The starting design is a nanobody modelled against a helical face of a pectinesterase inhibitor domain-containing protein from Lamiales. All the structures and binding outcomes described here are computed, and none has been measured.

Target sequence: MNAGISNATNTRKHIETLLRKSRDVKGAVHECKLSYESVIGSLNSALSEVRDDKEYLTATYDLKIASTDNIERCAKAVASGKVKDETILSGNKVVPIFGMSAYNAVDKLMH

Starting nanobody: QVQLVESGGGLVQAGGSLRLSCAASESLSSSYAVGWFRQAPGPEREFVATIFLADDWTYYRNSVKGRFTISRDNAKNTVYLQMNNMKPEDTAVYYCAAWNVYTRRRLEDYAYWGQGTQVTVSS

In silico complex, binder last:
């Protein structure tokens, strides 16, 4: 879970740098910023739910959302805006992998 | 304050079916989840099935996958648990619960709980 948050945070920081340097891809890259803020939020909620509250049901939902719905926003923007930034493309592939790994671990604890 | 009322429990033979209903006293916002839990003689309630109201995502205990289906009817403020191919180990008091997915507390302490309905599966 912490590795996924770390990767998503690094991707968000890269996106913020792109937004400061260039305005010509601002629409799609801005959508990805909002997407990664949501990913990080859901992953942090899942971490707190597992670690602090021991509420695995809600954590499975947060991890599902982070790995699918939240990342899909950026993936759609990347596709339609023809974004070629390798850090964003990598984050969109890797972050769901970490999220689904955490999901499977929590799912196993519930069974 | 939300009140939940379960119904539909009873006695059924192994292999049979029952449908449980959980009627809420008011409409629940999309920030809520509704779930079914059960308790046989023993110290803890066990999770059975959950539906998350924002997107109707469902999650099931492995031992009930393929046999039980959770669903909802928003017009009736009601969540259903369809239980098919029932087994003696499904015998328990079944509780529905509703909780806000943003509340960071144990479900036992902050969820709205129904009164429970007995389900008995005879062999």

Numbering is sequential along each chain, not by an antibody scheme. The nanobody's CDR2 lays Phe52 and Trp57 against target Tyr61, while its Asp55 hydrogen-bonds to that tyrosine and pairs with target Lys64. Binder Phe37, Phe47, Tyr59 and Trp99 gather around target Leu57, and Tyr59, Tyr60 and Asn62 reach the target's terminal His111. From CDR3, Arg104 hydrogen-bonds to target Ser45 and Ser48, and Leu107 meets target Glu55.

Each round changes the template, meaning the best design so far, and is compared with it.

## Round 1: W57M and V101R

Binder Trp57 lies against target Tyr61, Lys64 and Tyr103, while binder Val101 only grazes target Glu49 and Thr58. Replacing them with methionine and arginine gives a large predicted loss. The model finds no reliable placement for this variant. Losing the broad indole ring could be responsible, as could adding a long, charged side chain, and the pair cannot be separated.

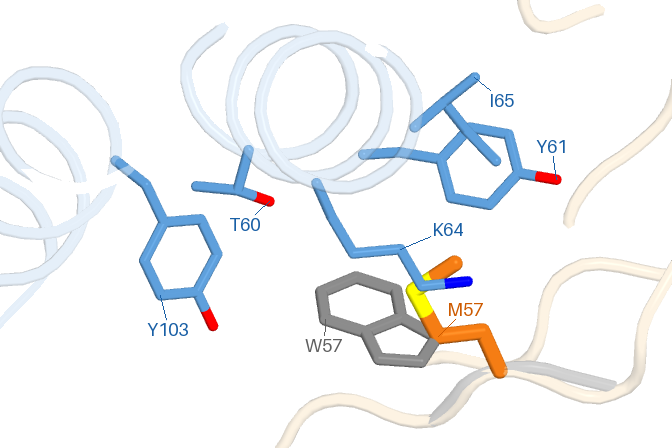
W57M overlaid on the template's pose, with the old side chain in gray, the new one in orange, and target residues including Tyr61, Lys64 and Tyr103 in blue. Here and below, any dashes link polar atoms that lie close in one sampled model; the text goes by what most predictions agree on, which may be fewer bonds.

## Round 2: Y59L and R104K

Binder Tyr59 touches target Leu57, Met110 and His111 and hydrogen-bonds to target Asp107. Binder Arg104 bonds to target Ser45 and Ser48. With leucine and lysine in their places, the design ranks lower, and its pose is uncertain. Leucine has no hydroxyl and lysine offers fewer hydrogen-bonding directions than arginine, so either change may weaken a polar anchor.

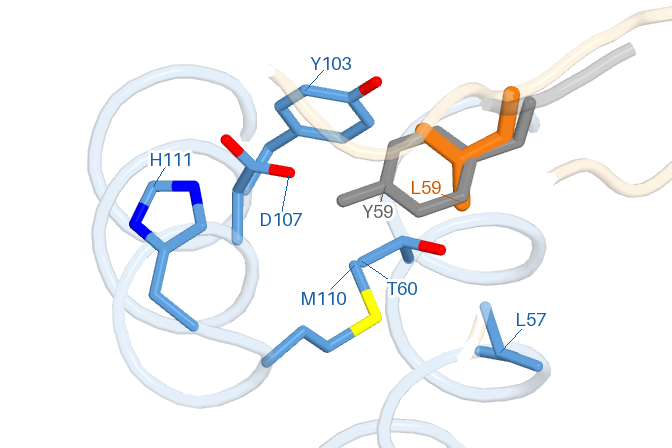
Y59L among target Leu57, Asp107, Met110 and His111.

## Round 3: V101I and L107I

Both changes put isoleucine in CDR3. Binder Val101 skims target Glu49 and Thr58, and binder Leu107 rests on target Glu55, with a backbone hydrogen bond to it. The variant comes out ahead in the prediction and becomes the template. Ile101 now reaches target Thr58 and Tyr61, while Ile107 keeps the Glu55 contacts and adds target Leu57. Closer nonpolar packing probably explains the gain, though neither change can be credited alone.

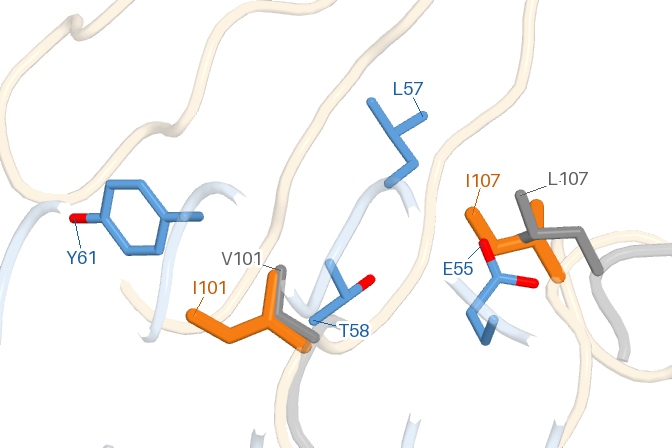
V101I and L107I beside target Glu55, Leu57, Thr58 and Tyr61.

## Round 4: Y59L

This time leucine alone replaces binder Tyr59, which sits against target Leu57 and Met110 and bonds to target Asp107. By the model, the variant is less likely to bind. Leu59 touches target Thr60 and Met110 but leaves Leu57 and Asp107. The site seems to favor a side chain long enough to span the nonpolar patch and present a hydroxyl to the acid.

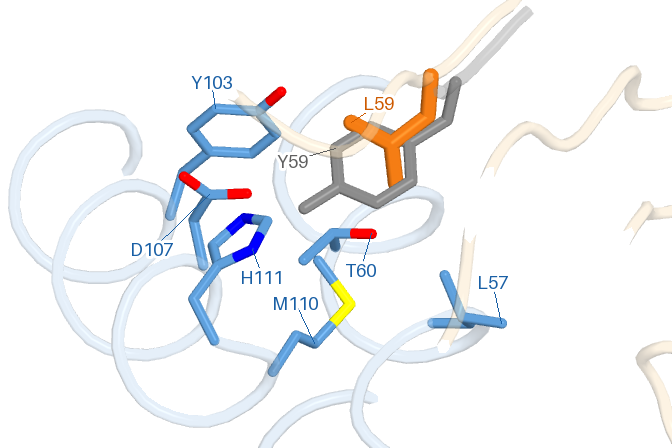
Y59L with target Leu57, Thr60, Asp107 and Met110.

## Round 5: R105G

Glycine replaces binder Arg105, which only brushes target Asp53 and Glu55. The result is a predicted gain, and R105G joins the two isoleucines in the template. The Gly105 backbone hydrogen-bonds to target Asp53. Next door, Arg104 gives up its bond to target Ser45, settles against Ser48 and forms a salt bridge with target Asp52. Binder Tyr59 also picks up target Thr60. Glycine's small size and backbone freedom may let the loop fit this acidic stretch more closely.

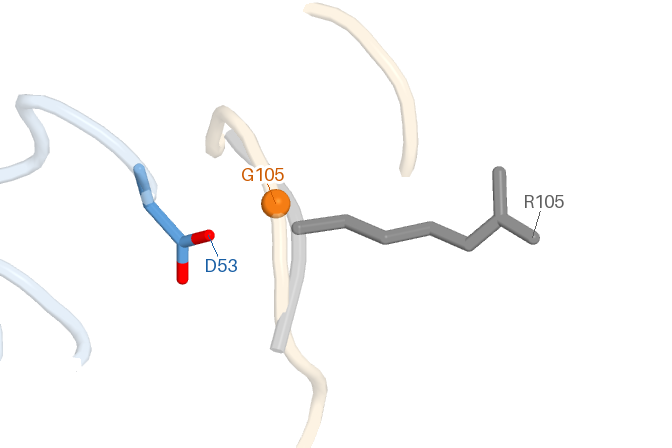
R105G next to target Asp53.

## Round 6: G105L

Leucine takes the place of binder Gly105, whose backbone bonds to target Asp53. The design ranks far lower, and the model cannot dock it with confidence. A bulky side chain plausibly crowds the loop or restricts the shape it needs to approach Asp53.

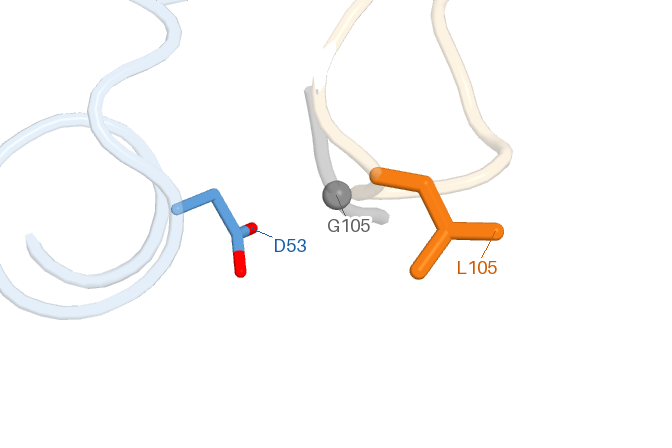
G105L next to target Asp53.

## Round 7: Y102H and T103V

Neither Tyr102 nor Thr103 of the binder's CDR3 keeps steady contact with the target. Changing them to histidine and valine leaves the prediction about level, and the template stays. The new residues make no lasting contact either, which likely explains why they matter little.

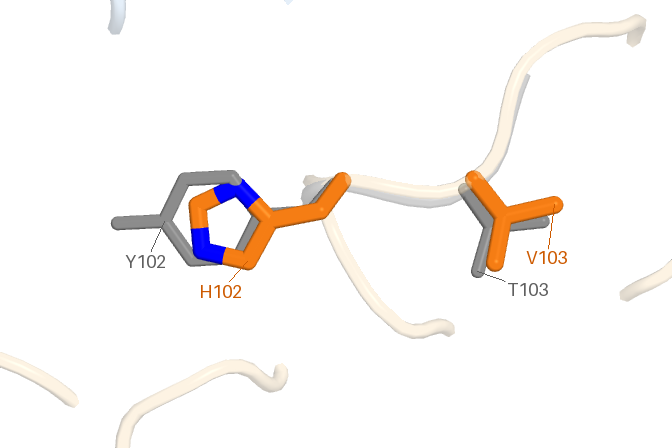
Y102H and T103V, with no target residue near enough to be drawn.

## Round 8: G105A and I107T

Binder Gly105 bonds through its backbone to target Asp53, and binder Ile107 touches target Glu55 and Leu57. With alanine and threonine, the variant comes out behind in the prediction. Ala105 loses the Asp53 bond. Thr107 keeps its backbone bond to Glu55 and adds a side-chain one but lets go of Leu57, and binder Tyr59 slips off target Thr60. The new hydrogen bond apparently does not make up for these losses, whichever change matters more.

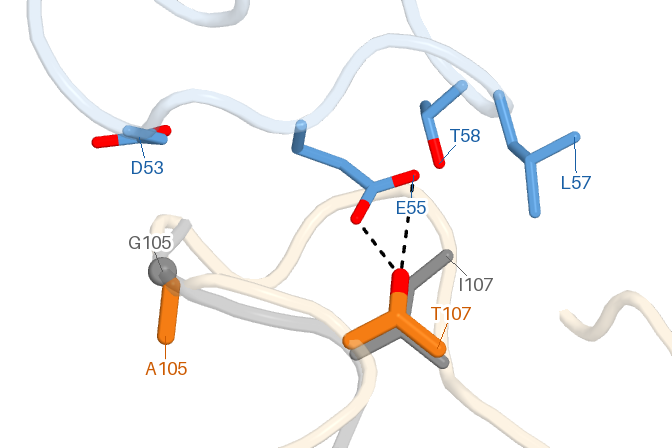
G105A and I107T near target Asp53, Glu55, Leu57 and Thr58.

## Round 9: R104I and G105K

In the template, binder Arg104 leans on target Ser48 and forms salt bridges with target Asp52 and Asp53, while Gly105 bonds to Asp53. Substituting isoleucine and lysine brings a large predicted loss. Ile104 makes no steady contact, and Lys105 touches Asp53 without a salt bridge. Farther off, binder Phe47 loses target Met110, Trp57 loses target Tyr103, and Trp99 loses its bond to target Thr58, although Tyr59 gains one to target His111. Moving the positive charge along by one residue does not seem to reproduce the arginine and glycine arrangement.

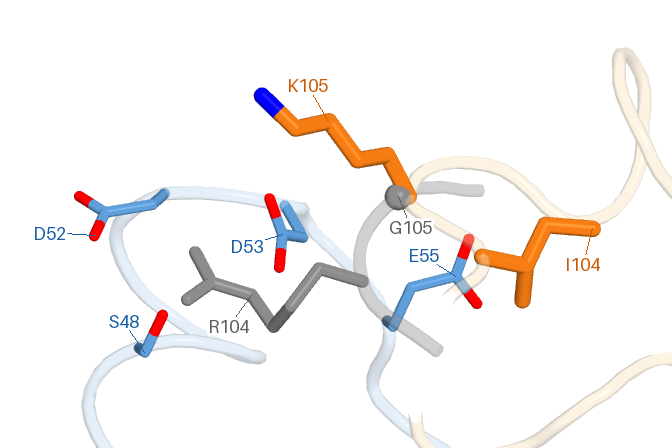
R104I and G105K facing target Ser48, Asp52, Asp53 and Glu55.

## Round 10: N100D and Y110S

Binder Asn100 has no steady target contact, and binder Tyr110 just grazes target Thr58. With aspartate and serine there, the design is much less likely to bind, by the model. Neither new residue holds on to the target. Binder Ile107 loses target Leu57, Tyr59 loses target Thr60, and Arg104 trades packing for a hydrogen bond at target Ser48. These shifts hardly explain so large a drop. The original residues may support the shape of CDR3, or the added negative charge may suit this acidic surface poorly.

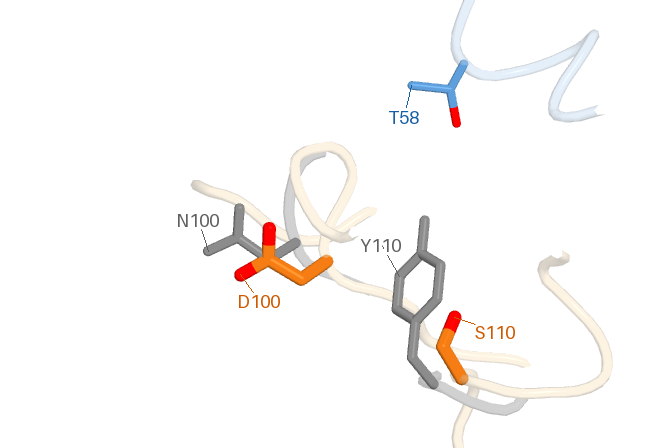
N100D and Y110S, with target Thr58.

## Round 11: Y59D

Aspartate replaces binder Tyr59, which now spans target Leu57, Thr60, Met110 and His111 and bonds to target Asp107. The variant ranks far lower. Asp59 loses those contacts and sits near the like charge of Asp107. Binder Ile101 also leaves target Thr58, while Phe47 picks up His111. Lost packing and charge repulsion probably act together.

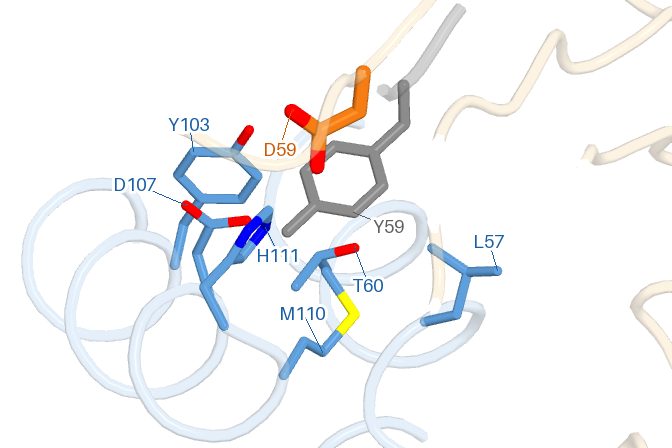
Y59D among target Leu57, Thr60, Asp107, Met110 and His111.

## Round 12: R104T

Threonine alone replaces binder Arg104, the partner of target Ser48, Asp52 and Asp53. The predicted loss is large, and no dependable pose emerges. Threonine is short and uncharged, so the likely cause is the removal of the salt bridges to the target's aspartates.

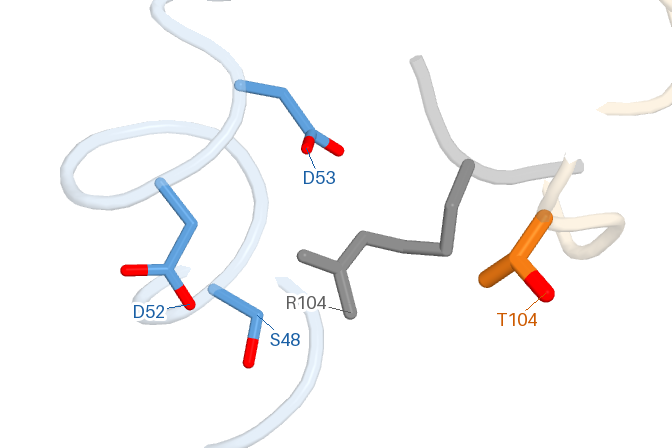
R104T overlaid on the template's pose, beside target Ser48, Asp52 and Asp53.

## Round 13: R106W

Binder Arg106, which forms a salt bridge with target Glu55, becomes tryptophan. The design comes out far behind in the prediction, with no trustworthy placement on the target. The large, rigid ring may be hard to accommodate in this part of the loop, though this round cannot separate added bulk from lost charge.

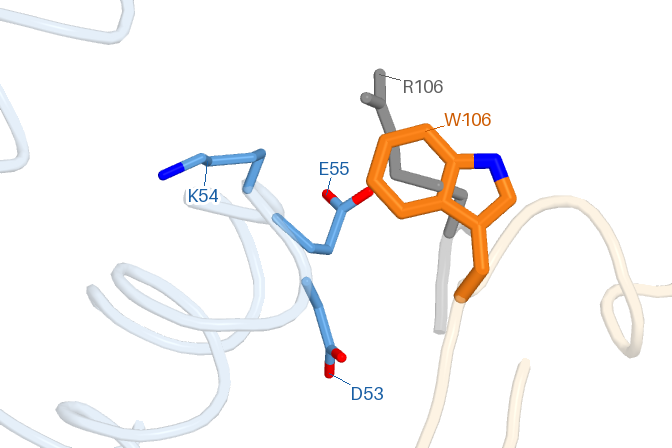
R106W overlaid on the template's pose, near target Asp53, Lys54 and Glu55.

## Round 14: Y59W

Tryptophan is tried in place of binder Tyr59, with its bond to target Asp107 and its spread from target Leu57 to His111. The model rates binding much less likely. Trp59 still touches Leu57, Asp107 and Met110, but the hydrogen bond is gone, along with the contacts to target Thr60 and His111. Taken with leucine and aspartate, this suggests that the site depends on tyrosine's particular shape and hydroxyl.

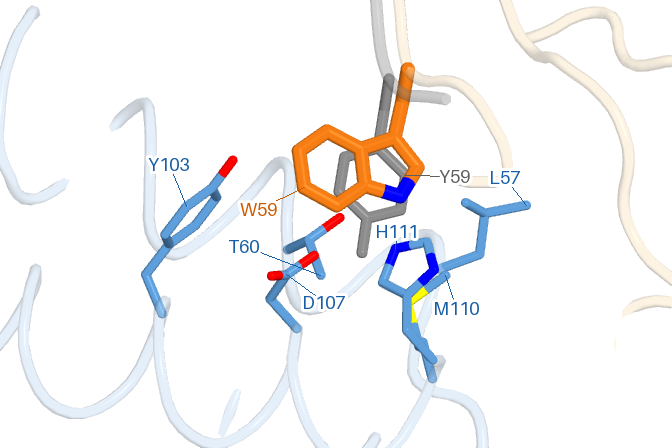
Y59W among target Leu57, Thr60, Asp107, Met110 and His111.

## Round 15: F52M and I107H

Binder Phe52 rests against target Tyr61, and binder Ile107 against target Glu55 and Leu57. Methionine and histidine at these positions produce a large predicted loss and leave the pose unresolved. One change removes an aromatic partner for Tyr61 and the other puts a polar ring near Leu57, so either could be the cause.

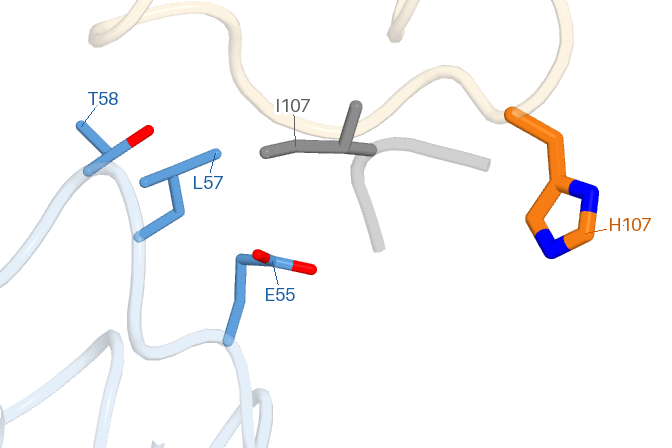
I107H overlaid on the template's pose, with target Glu55, Leu57 and Thr58.

## Round 16: F52V

Here binder Phe52, the neighbor of target Tyr61, changes on its own to valine. The variant ranks lower. Val52 still touches Tyr61, but binder Asp55 loses its salt bridge with target Lys64, Trp57 loses target Tyr103, and Trp99 loses its bond to target Thr58. Binder Tyr59 gains a bond to target His111. The phenyl ring may help hold the surrounding residues in register, beyond making its own contact.

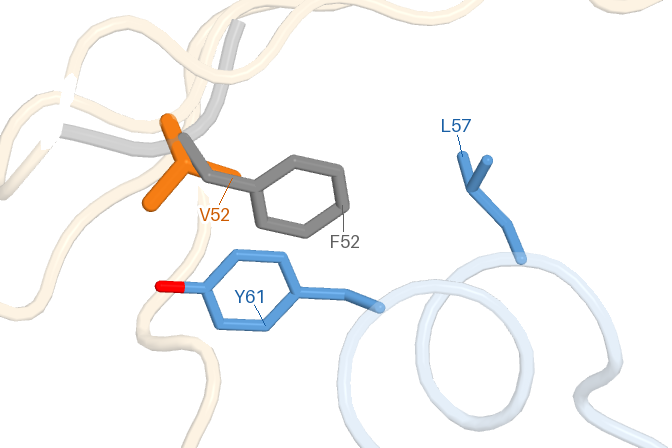
F52V beside target Leu57 and Tyr61.

## Round 17: W57F and I101V

Binder Trp57 covers target Tyr61, Lys64 and Tyr103, and binder Ile101 meets target Thr58 and Tyr61. Shrinking them to phenylalanine and valine puts the design far behind in the prediction. Phe57 keeps Tyr61 and Lys64 but falls short of Tyr103. Val101 returns to grazing target Glu49 and Thr58, and binder Tyr59 loses target Thr60. Thinner packing around Tyr61 is a likely reason, with each change's share unknown.

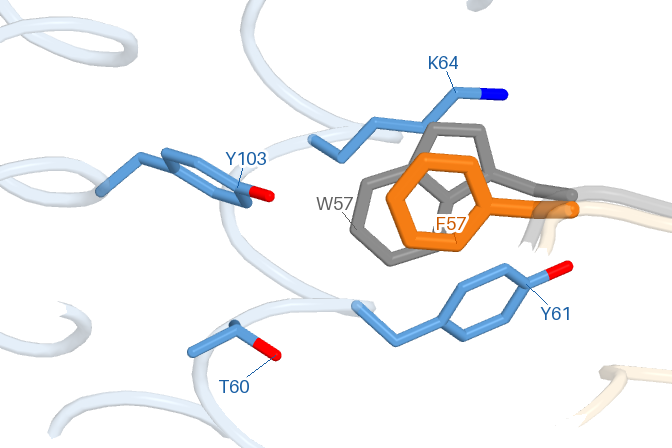
W57F with target Thr60, Tyr61, Lys64 and Tyr103.

## Round 18: A54M and R106A

Binder Ala54 lightly brushes target Tyr61, and binder Arg106 pairs with target Glu55. With methionine and alanine, the design ranks about the same, so the template is kept. Met54 remains marginal to Tyr61, and Ala106 only grazes Glu55. Unless the changes offset each other, that salt bridge is dispensable, which points to bulk as the trouble with tryptophan in round 13.

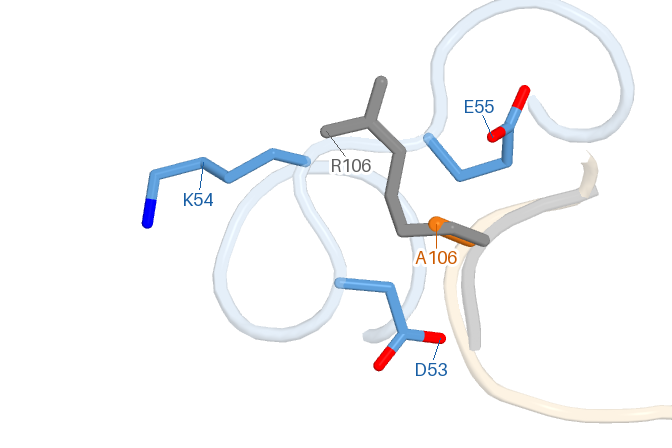
R106A near target Asp53, Lys54 and Glu55.

## The final design

The best design is the template from round 5, carrying V101I, R105G and L107I. It ranks far higher than the start, and the model is moderately confident of its interface.

Final nanobody: QVQLVESGGGLVQAGGSLRLSCAASESLSSSYAVGWFRQAPGPEREFVATIFLADDWTYYRNSVKGRFTISRDNAKNTVYLQMNNMKPEDTAVYYCAAWNIYTRGRIEDYAYWGQGTQVTVSS

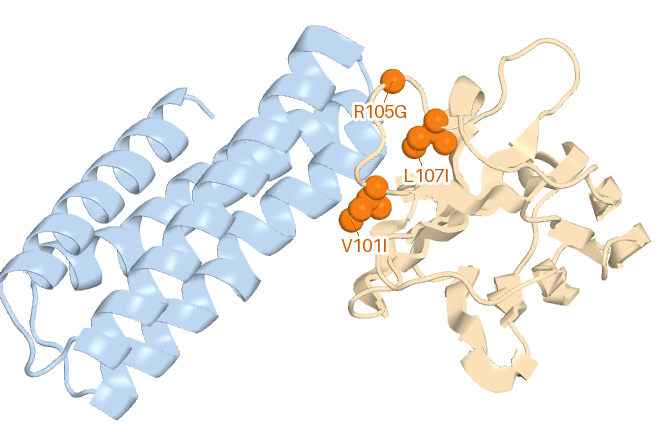
The whole final complex, with the target in pale blue, the binder in pale orange, and side chains that differ from the start as orange spheres.

## What this target wants

The predictions favor aromatic and nonpolar cover for target Leu57, Tyr61 and Met110. On the binder, that means phenylalanine at 52 and tyrosine at 59, whose hydroxyl reaches target Asp107. Tryptophan at 57 and isoleucine at 101 and 107 also appear favored, although they were changed only in pairs. Binder Phe47, Asp55, Asn62 and Trp99 keep contacts in the final design but are untested.

At target Asp52 and Asp53, the predictions favor a long, positive arginine at binder 104, followed by glycine at 105, which bonds through its backbone. Binder positions 54, 102 and 103 appear tolerant, and 106 appears to accept alanine.

The predictions argue against an acid at binder 59, bulk at 105, tryptophan at 106, and smaller side chains against target Tyr61. They also advise care with binder Asn100 and Tyr110, which hardly meet the target yet bring a large predicted loss when replaced together.